# Mutating a nanobody against an ATP-binding cassette domain

The target is an ATP-binding cassette domain-containing protein from Halanaerobiales, possibly a single domain of it.

Target sequence: MLIDGNAVEIKNLVKKYPGVEALQGVDINFPAGRITGLIGPNGSGKSTILKSIVGLVKPSRGELLVFGQKLDRRLKEKVAFLPEINHLYKNMKIVQIIDFFQSQFSTFERKRALEILDFMNLKPEMRIKSLSKGMAGRVKLVLTMARNVPLIVMDEPLAGIDPQSRARILEGLINEYDAEKQTIILSTHEVLEAERFFDYVVFLEYGTVKLQGNADDLRSEHGMSIQDLVKEVFI

Starting nanobody: EVQLVESGGGLVQAGGSLRLSCVASGITDDLVFMAWYRQPPGNERDWVATIYGFMEFYADSVKGRFTVSRDNAKNTLYLQMNSLEPEDTATYYCWDPENDIWGQGTLVTVSS

The site combines hydrophobic target residues, including V54, L56, F81, I85, F100 and F105, with polar ones such as R73, K76 and H87. Numbering is sequential along each chain, with no antibody scheme. All structures and binding outcomes here are computer predictions, not measurements. Each trial mutates the parent, meaning the best design so far.

## F54→Y + W95→D

Would you expect F54→Y + W95→D to make a stronger or weaker binder? Weaker, by prediction. In the parent, CDR2's F54 rests against target V54, L71 and L75, and CDR3's W95 against target H87. The variant has no reliable pose, and either the added hydroxyl or the exchange of a ring for a charge could be responsible.

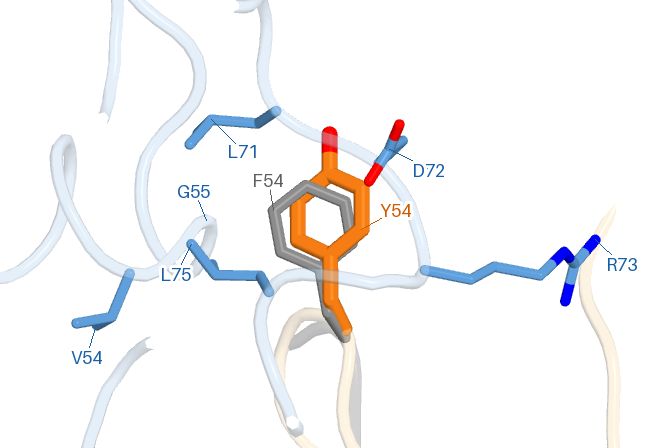
F54→Y near target V54, L71 and L75, with the old side chain gray, the new orange and the target blue. In every panel, a dashed line is a polar contact in that particular model; only those that persist from model to model count as bonds in the text.

## Y52→D

Would the Y52→D variant be predicted to outcompete the parent? No, it would plausibly lose badly. CDR2's Y52 lies against target L56, F81, P83 and I85 and hydrogen-bonds to the target's E84 backbone. No convincing pose remains, probably because a short, charged aspartate cannot cover this hydrophobic patch.

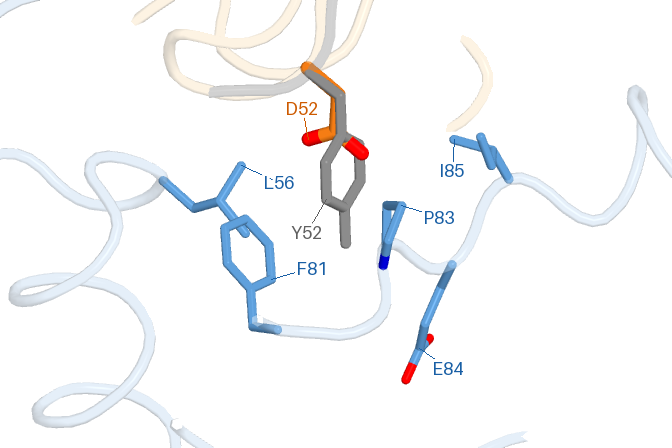
Y52→D overlaid on the parent's pose, beside target L56, F81 and E84.

## V32→D + Y52→F

Should the nanobody bind better or worse after V32→D + Y52→F? Far worse, the prediction says, with no dependable pose. CDR1's V32 touches target L56, an unpromising neighbor for a charge, while phenylalanine lacks Y52's hydrogen-bonding hydroxyl. The two effects cannot be separated.

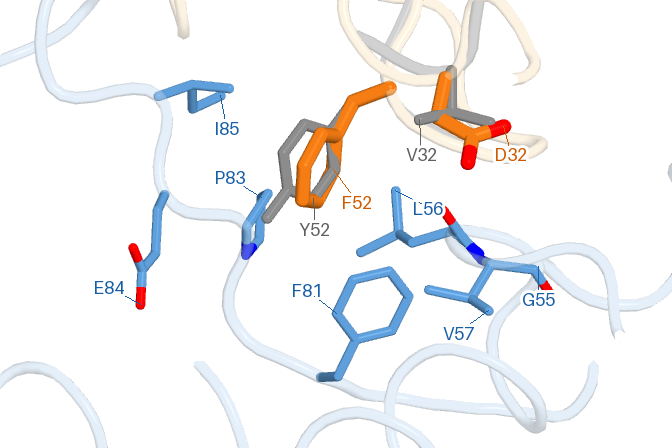
V32→D + Y52→F overlaid on the parent's pose, near target L56 and E84.

## M55→F

Does M55→F give a stronger or weaker predicted binder? Stronger. This CDR2 position keeps target F81 and F105, gives up P83, and adds V54, K76 and V79. The ring probably fills the hydrophobic pocket more fully than methionine. Next door, binder F54 leaves target G55 and gains a backbone-to-backbone hydrogen bond with target V54. This variant becomes the parent.

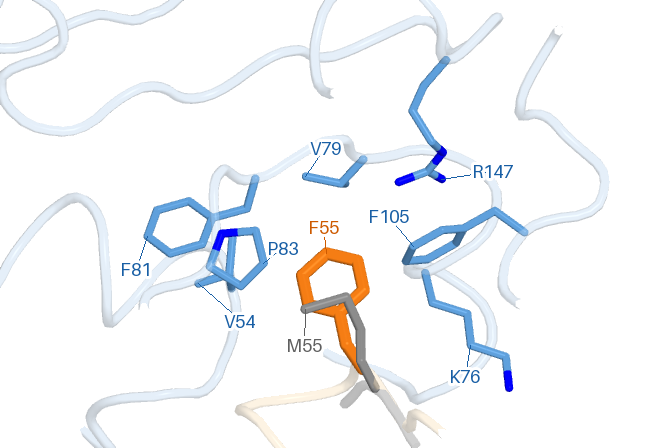
M55→F among target V54, K76, V79, F81 and F105.

## V32→I

Would V32→I be expected to beat the parent? No, it would plausibly lose. Isoleucine touches target L56 just as valine does, but binder F55 loses contact with target V54. The extra bulk in CDR1 may nudge CDR2 out of place.

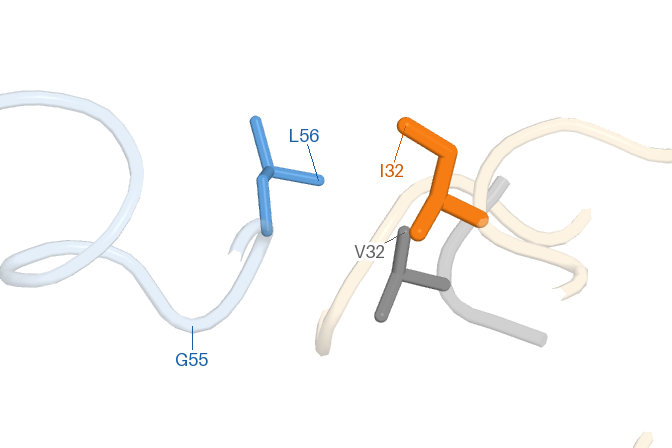
V32→I beside target G55 and L56.

## V32→I + Y52→N

Is modelled binding better or worse after V32→I + Y52→N? Much worse, and the pose is uncertain. V32→I alone costs less, so the further drop likely comes from asparagine, which is too small and polar to replace Y52's ring against target L56 and F81.

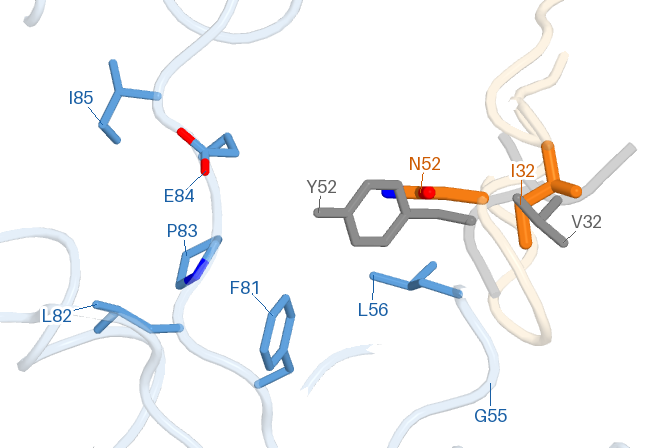
V32→I + Y52→N near target L56, F81 and I85.

## Y52→I + Y58→F

Would you predict a stronger or weaker binder from Y52→I + Y58→F? Weaker. Binder I52 still touches target L56, P83 and I85 but misses F81 and the E84 hydrogen bond, while binder F54 and F55 loosen their hold on target V54. CDR2 position 58 keeps its backbone hydrogen bond to target Q104. Suspicion therefore leans toward position 52, where hydrophobicity alone may be insufficient.

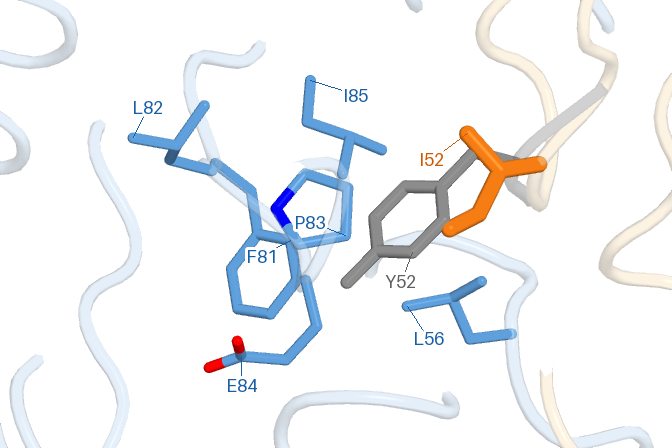
Y52→I facing target L56, F81, P83 and I85.

## D29→Y + F57→H

Would D29→Y + F57→H be predicted to outcompete the parent? No, it should lose by a wide margin. CDR1's D29 forms a salt bridge with target K15, and CDR2's F57 nestles among target I85, F100 and F105. No trustworthy pose emerges, which could reflect the lost charge, the more polar ring, or both.

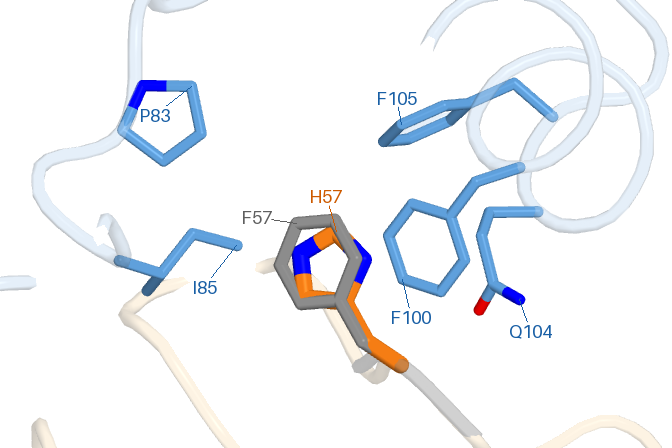
F57→H overlaid on the parent's pose, near target I85, F100 and F105.

## Y52→Q

Would the nanobody bind better or worse after Y52→Q? Far worse, as computed, with no settled pose. Glutamine can form hydrogen bonds, but presumably cannot match the broad surface that tyrosine offers target L56, F81 and I85.

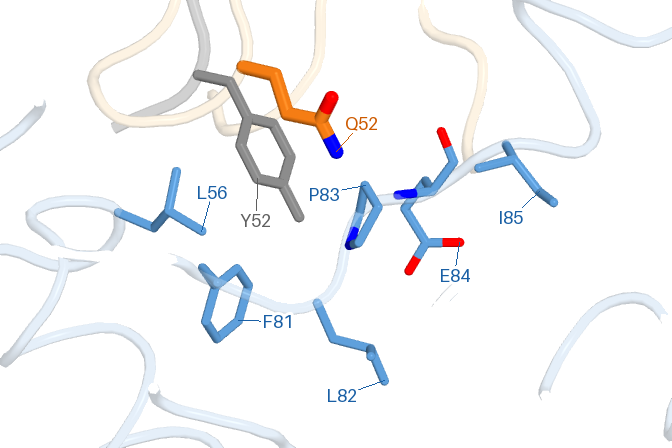
Y52→Q near target L56, F81, E84 and I85.

## V32→P + F54→Y

Is the predicted binder stronger or weaker with V32→P + F54→Y? Weaker. Proline only grazes target L56. Binder Y54 shifts toward target G55, D72 and R73, giving up K76, V79 and the backbone bond to V54. Its hydroxyl may prefer the more polar surroundings, though proline could also distort CDR1. Binder D30 gains a salt bridge with target K15, apparently without making up the loss.

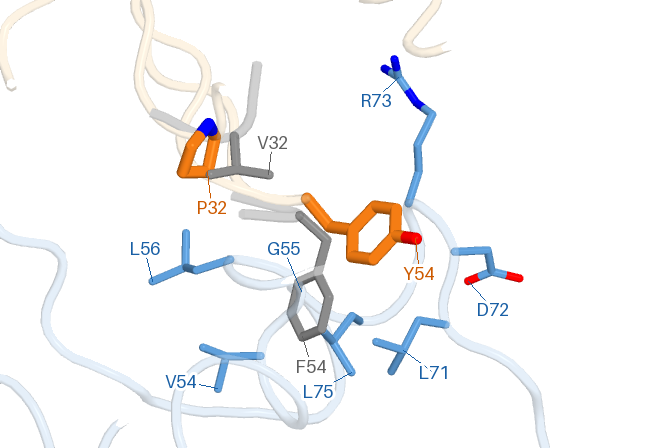
V32→P + F54→Y near target V54, L56, D72 and R73.

## V32→G + F33→Y

Would V32→G + F33→Y be expected to outcompete the parent? Yes, plausibly it would. In CDR1, Y33 keeps phenylalanine's contacts with target I85 and H87 and adds a hydrogen bond to H87. Glycine merely brushes target G55 and L56, and binder F57 now reaches target L88. The new bond and the extra room may both help, and both mutations carry forward.

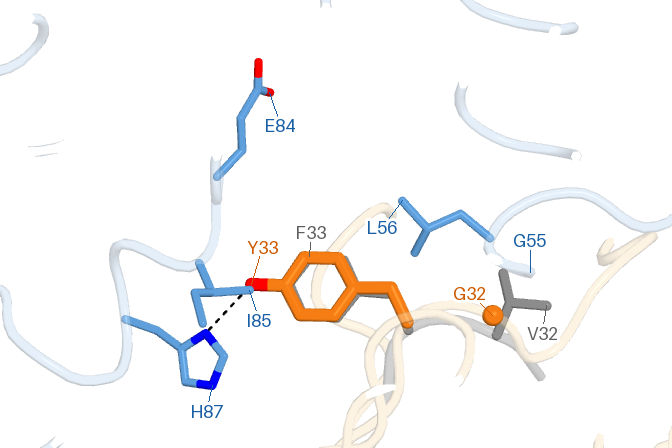
V32→G + F33→Y beside target L56, I85 and H87.

## Y33→F + F54→Y

Should binding be better or worse after Y33→F + F54→Y? Far worse, by prediction. Binder position 33 loses its hydrogen bond to target H87. Binder Y54 keeps the backbone bond to target V54 but trades L75, K76 and V79 for G55 and D72. Both changes may contribute: tyrosine 54 appears in three losing variants, but never alone.

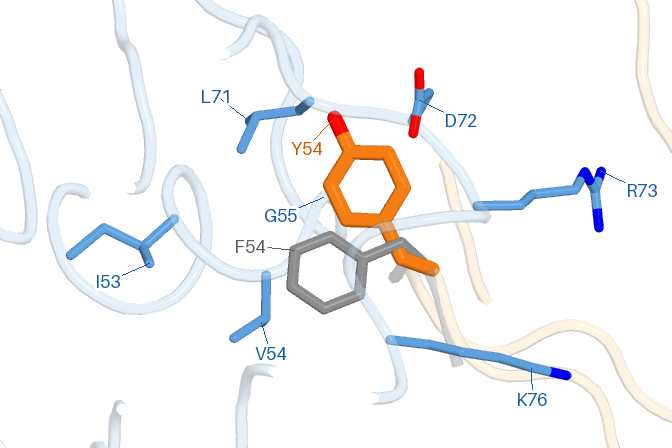
F54→Y near target V54, G55, L71 and D72.

## F54→I + E56→D

Would you expect F54→I + E56→D to strengthen or weaken binding? The prediction is stronger. Binder I54 drops target L71, keeps V54, L75, K76 and V79, and adds a backbone hydrogen bond to R73. Binder D56 preserves glutamate's salt bridges with target R73 and K76, and both D56 and binder I51 now press against R73. The smaller side chains may let CDR2 settle closer. This pair joins the parent.

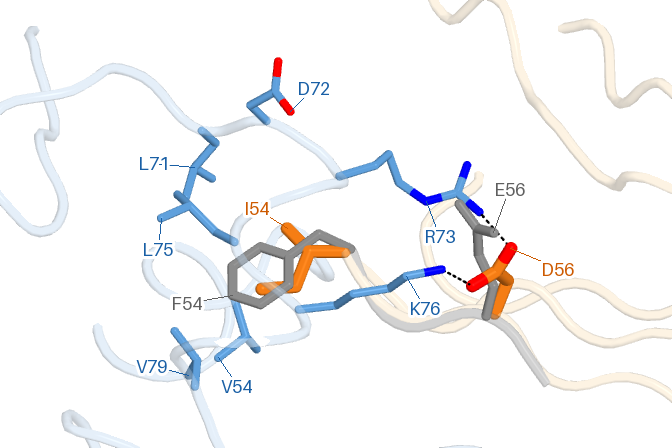
F54→I + E56→D among target V54, R73, L75, K76 and V79.

## T50→V + F57→Q

Would T50→V + F57→Q be predicted to beat the parent? No, it would plausibly lose. Valine removes CDR2 position 50's hydrogen bond to target H87 and touches target L88 instead. Binder Q57 gains a hydrogen bond to target Y89 but abandons I85, L88, F101 and F105. One new bond seems a poor return for these combined losses.

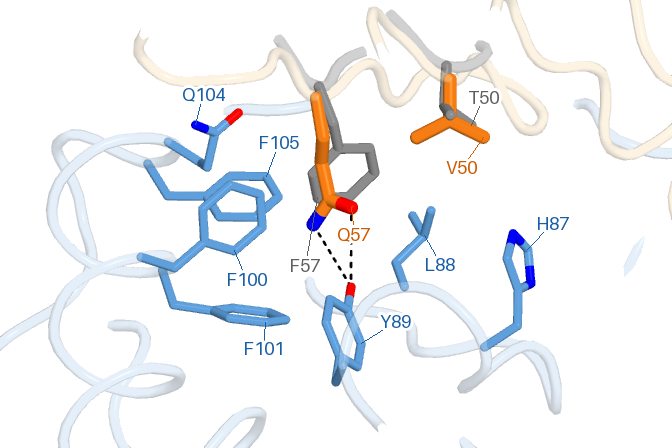
T50→V + F57→Q near target H87, L88, Y89 and F100.

## D29→A + Y52→R

Is computed binding better or worse after D29→A + Y52→R? Worse. Binder position 29, which touches target Y17 in this parent, loses steady contact. Binder R52 reaches target L56 and F81 but loses I85 and the E84 hydrogen bond. Binder Y33 also leaves target I85 and H87 for a hydrogen bond with N86. Arginine may unsettle its neighbor, although alanine's share is unknown.

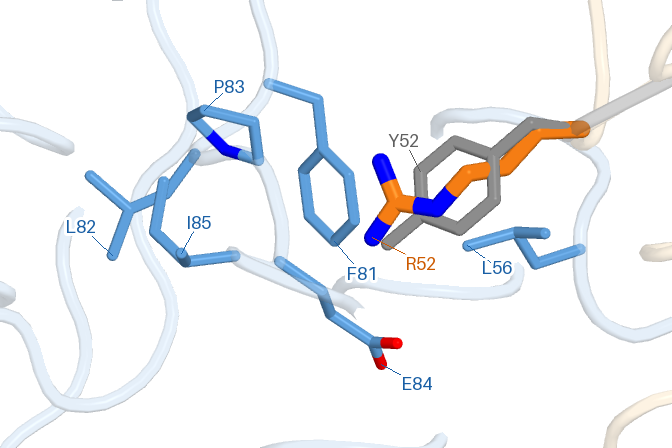
Y52→R beside target L56, F81, E84 and I85.

## I54→F + Y58→Q

Does I54→F + Y58→Q make a stronger or weaker predicted binder? Weaker. Binder position 58 retains its backbone bond to target Q104. Restoring binder F54 preserves the hydrophobic contacts but loses the backbone bond to target R73, and binder I51 leaves R73 too. This fits a preference for isoleucine, without ruling out a cost from glutamine.

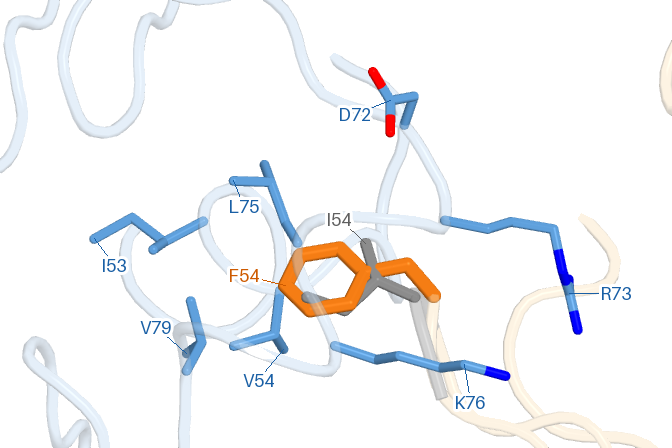
I54→F among target V54, R73, L75 and V79.

## The resulting design

The best design carries V32→G + F33→Y + F54→I + M55→F + E56→D. It is predicted to bind far better than the starting nanobody, with a confidently modelled interface.

Final sequence: EVQLVESGGGLVQAGGSLRLSCVASGITDDLGYMAWYRQPPGNERDWVATIYGIFDFYADSVKGRFTVSRDNAKNTLYLQMNSLEPEDTATYYCWDPENDIWGQGTLVTVSS

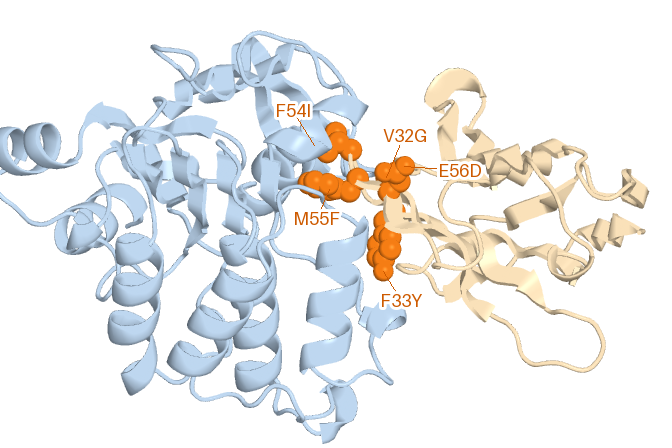
The final complex, with the target pale blue, the nanobody pale orange and the changed side chains as orange spheres.

## What this target wants

The predictions favor an interface carried mainly by CDR2. Binder Y52 covers target L56, F81 and I85 while hydrogen-bonding to the E84 backbone, and every variant replacing it fares worse. Binder F55, the only gain traced to a single mutation, sits against target V79, F81 and F105.

Support for the other choices comes from paired mutations. The predictions favor a compact hydrophobe at binder position 54, an acid at 56 facing target R73 and K76, and phenylalanine at 57 against target F100 and F105. Around target H87, they favor the hydrogen-bonding hydroxyls of binder Y33 and T50, with glycine at neighboring binder position 32.

On the binder, they argue against small polar or charged residues at 52 and extra bulk at 32, and more tentatively against tyrosine at 54 or polar replacements at 57.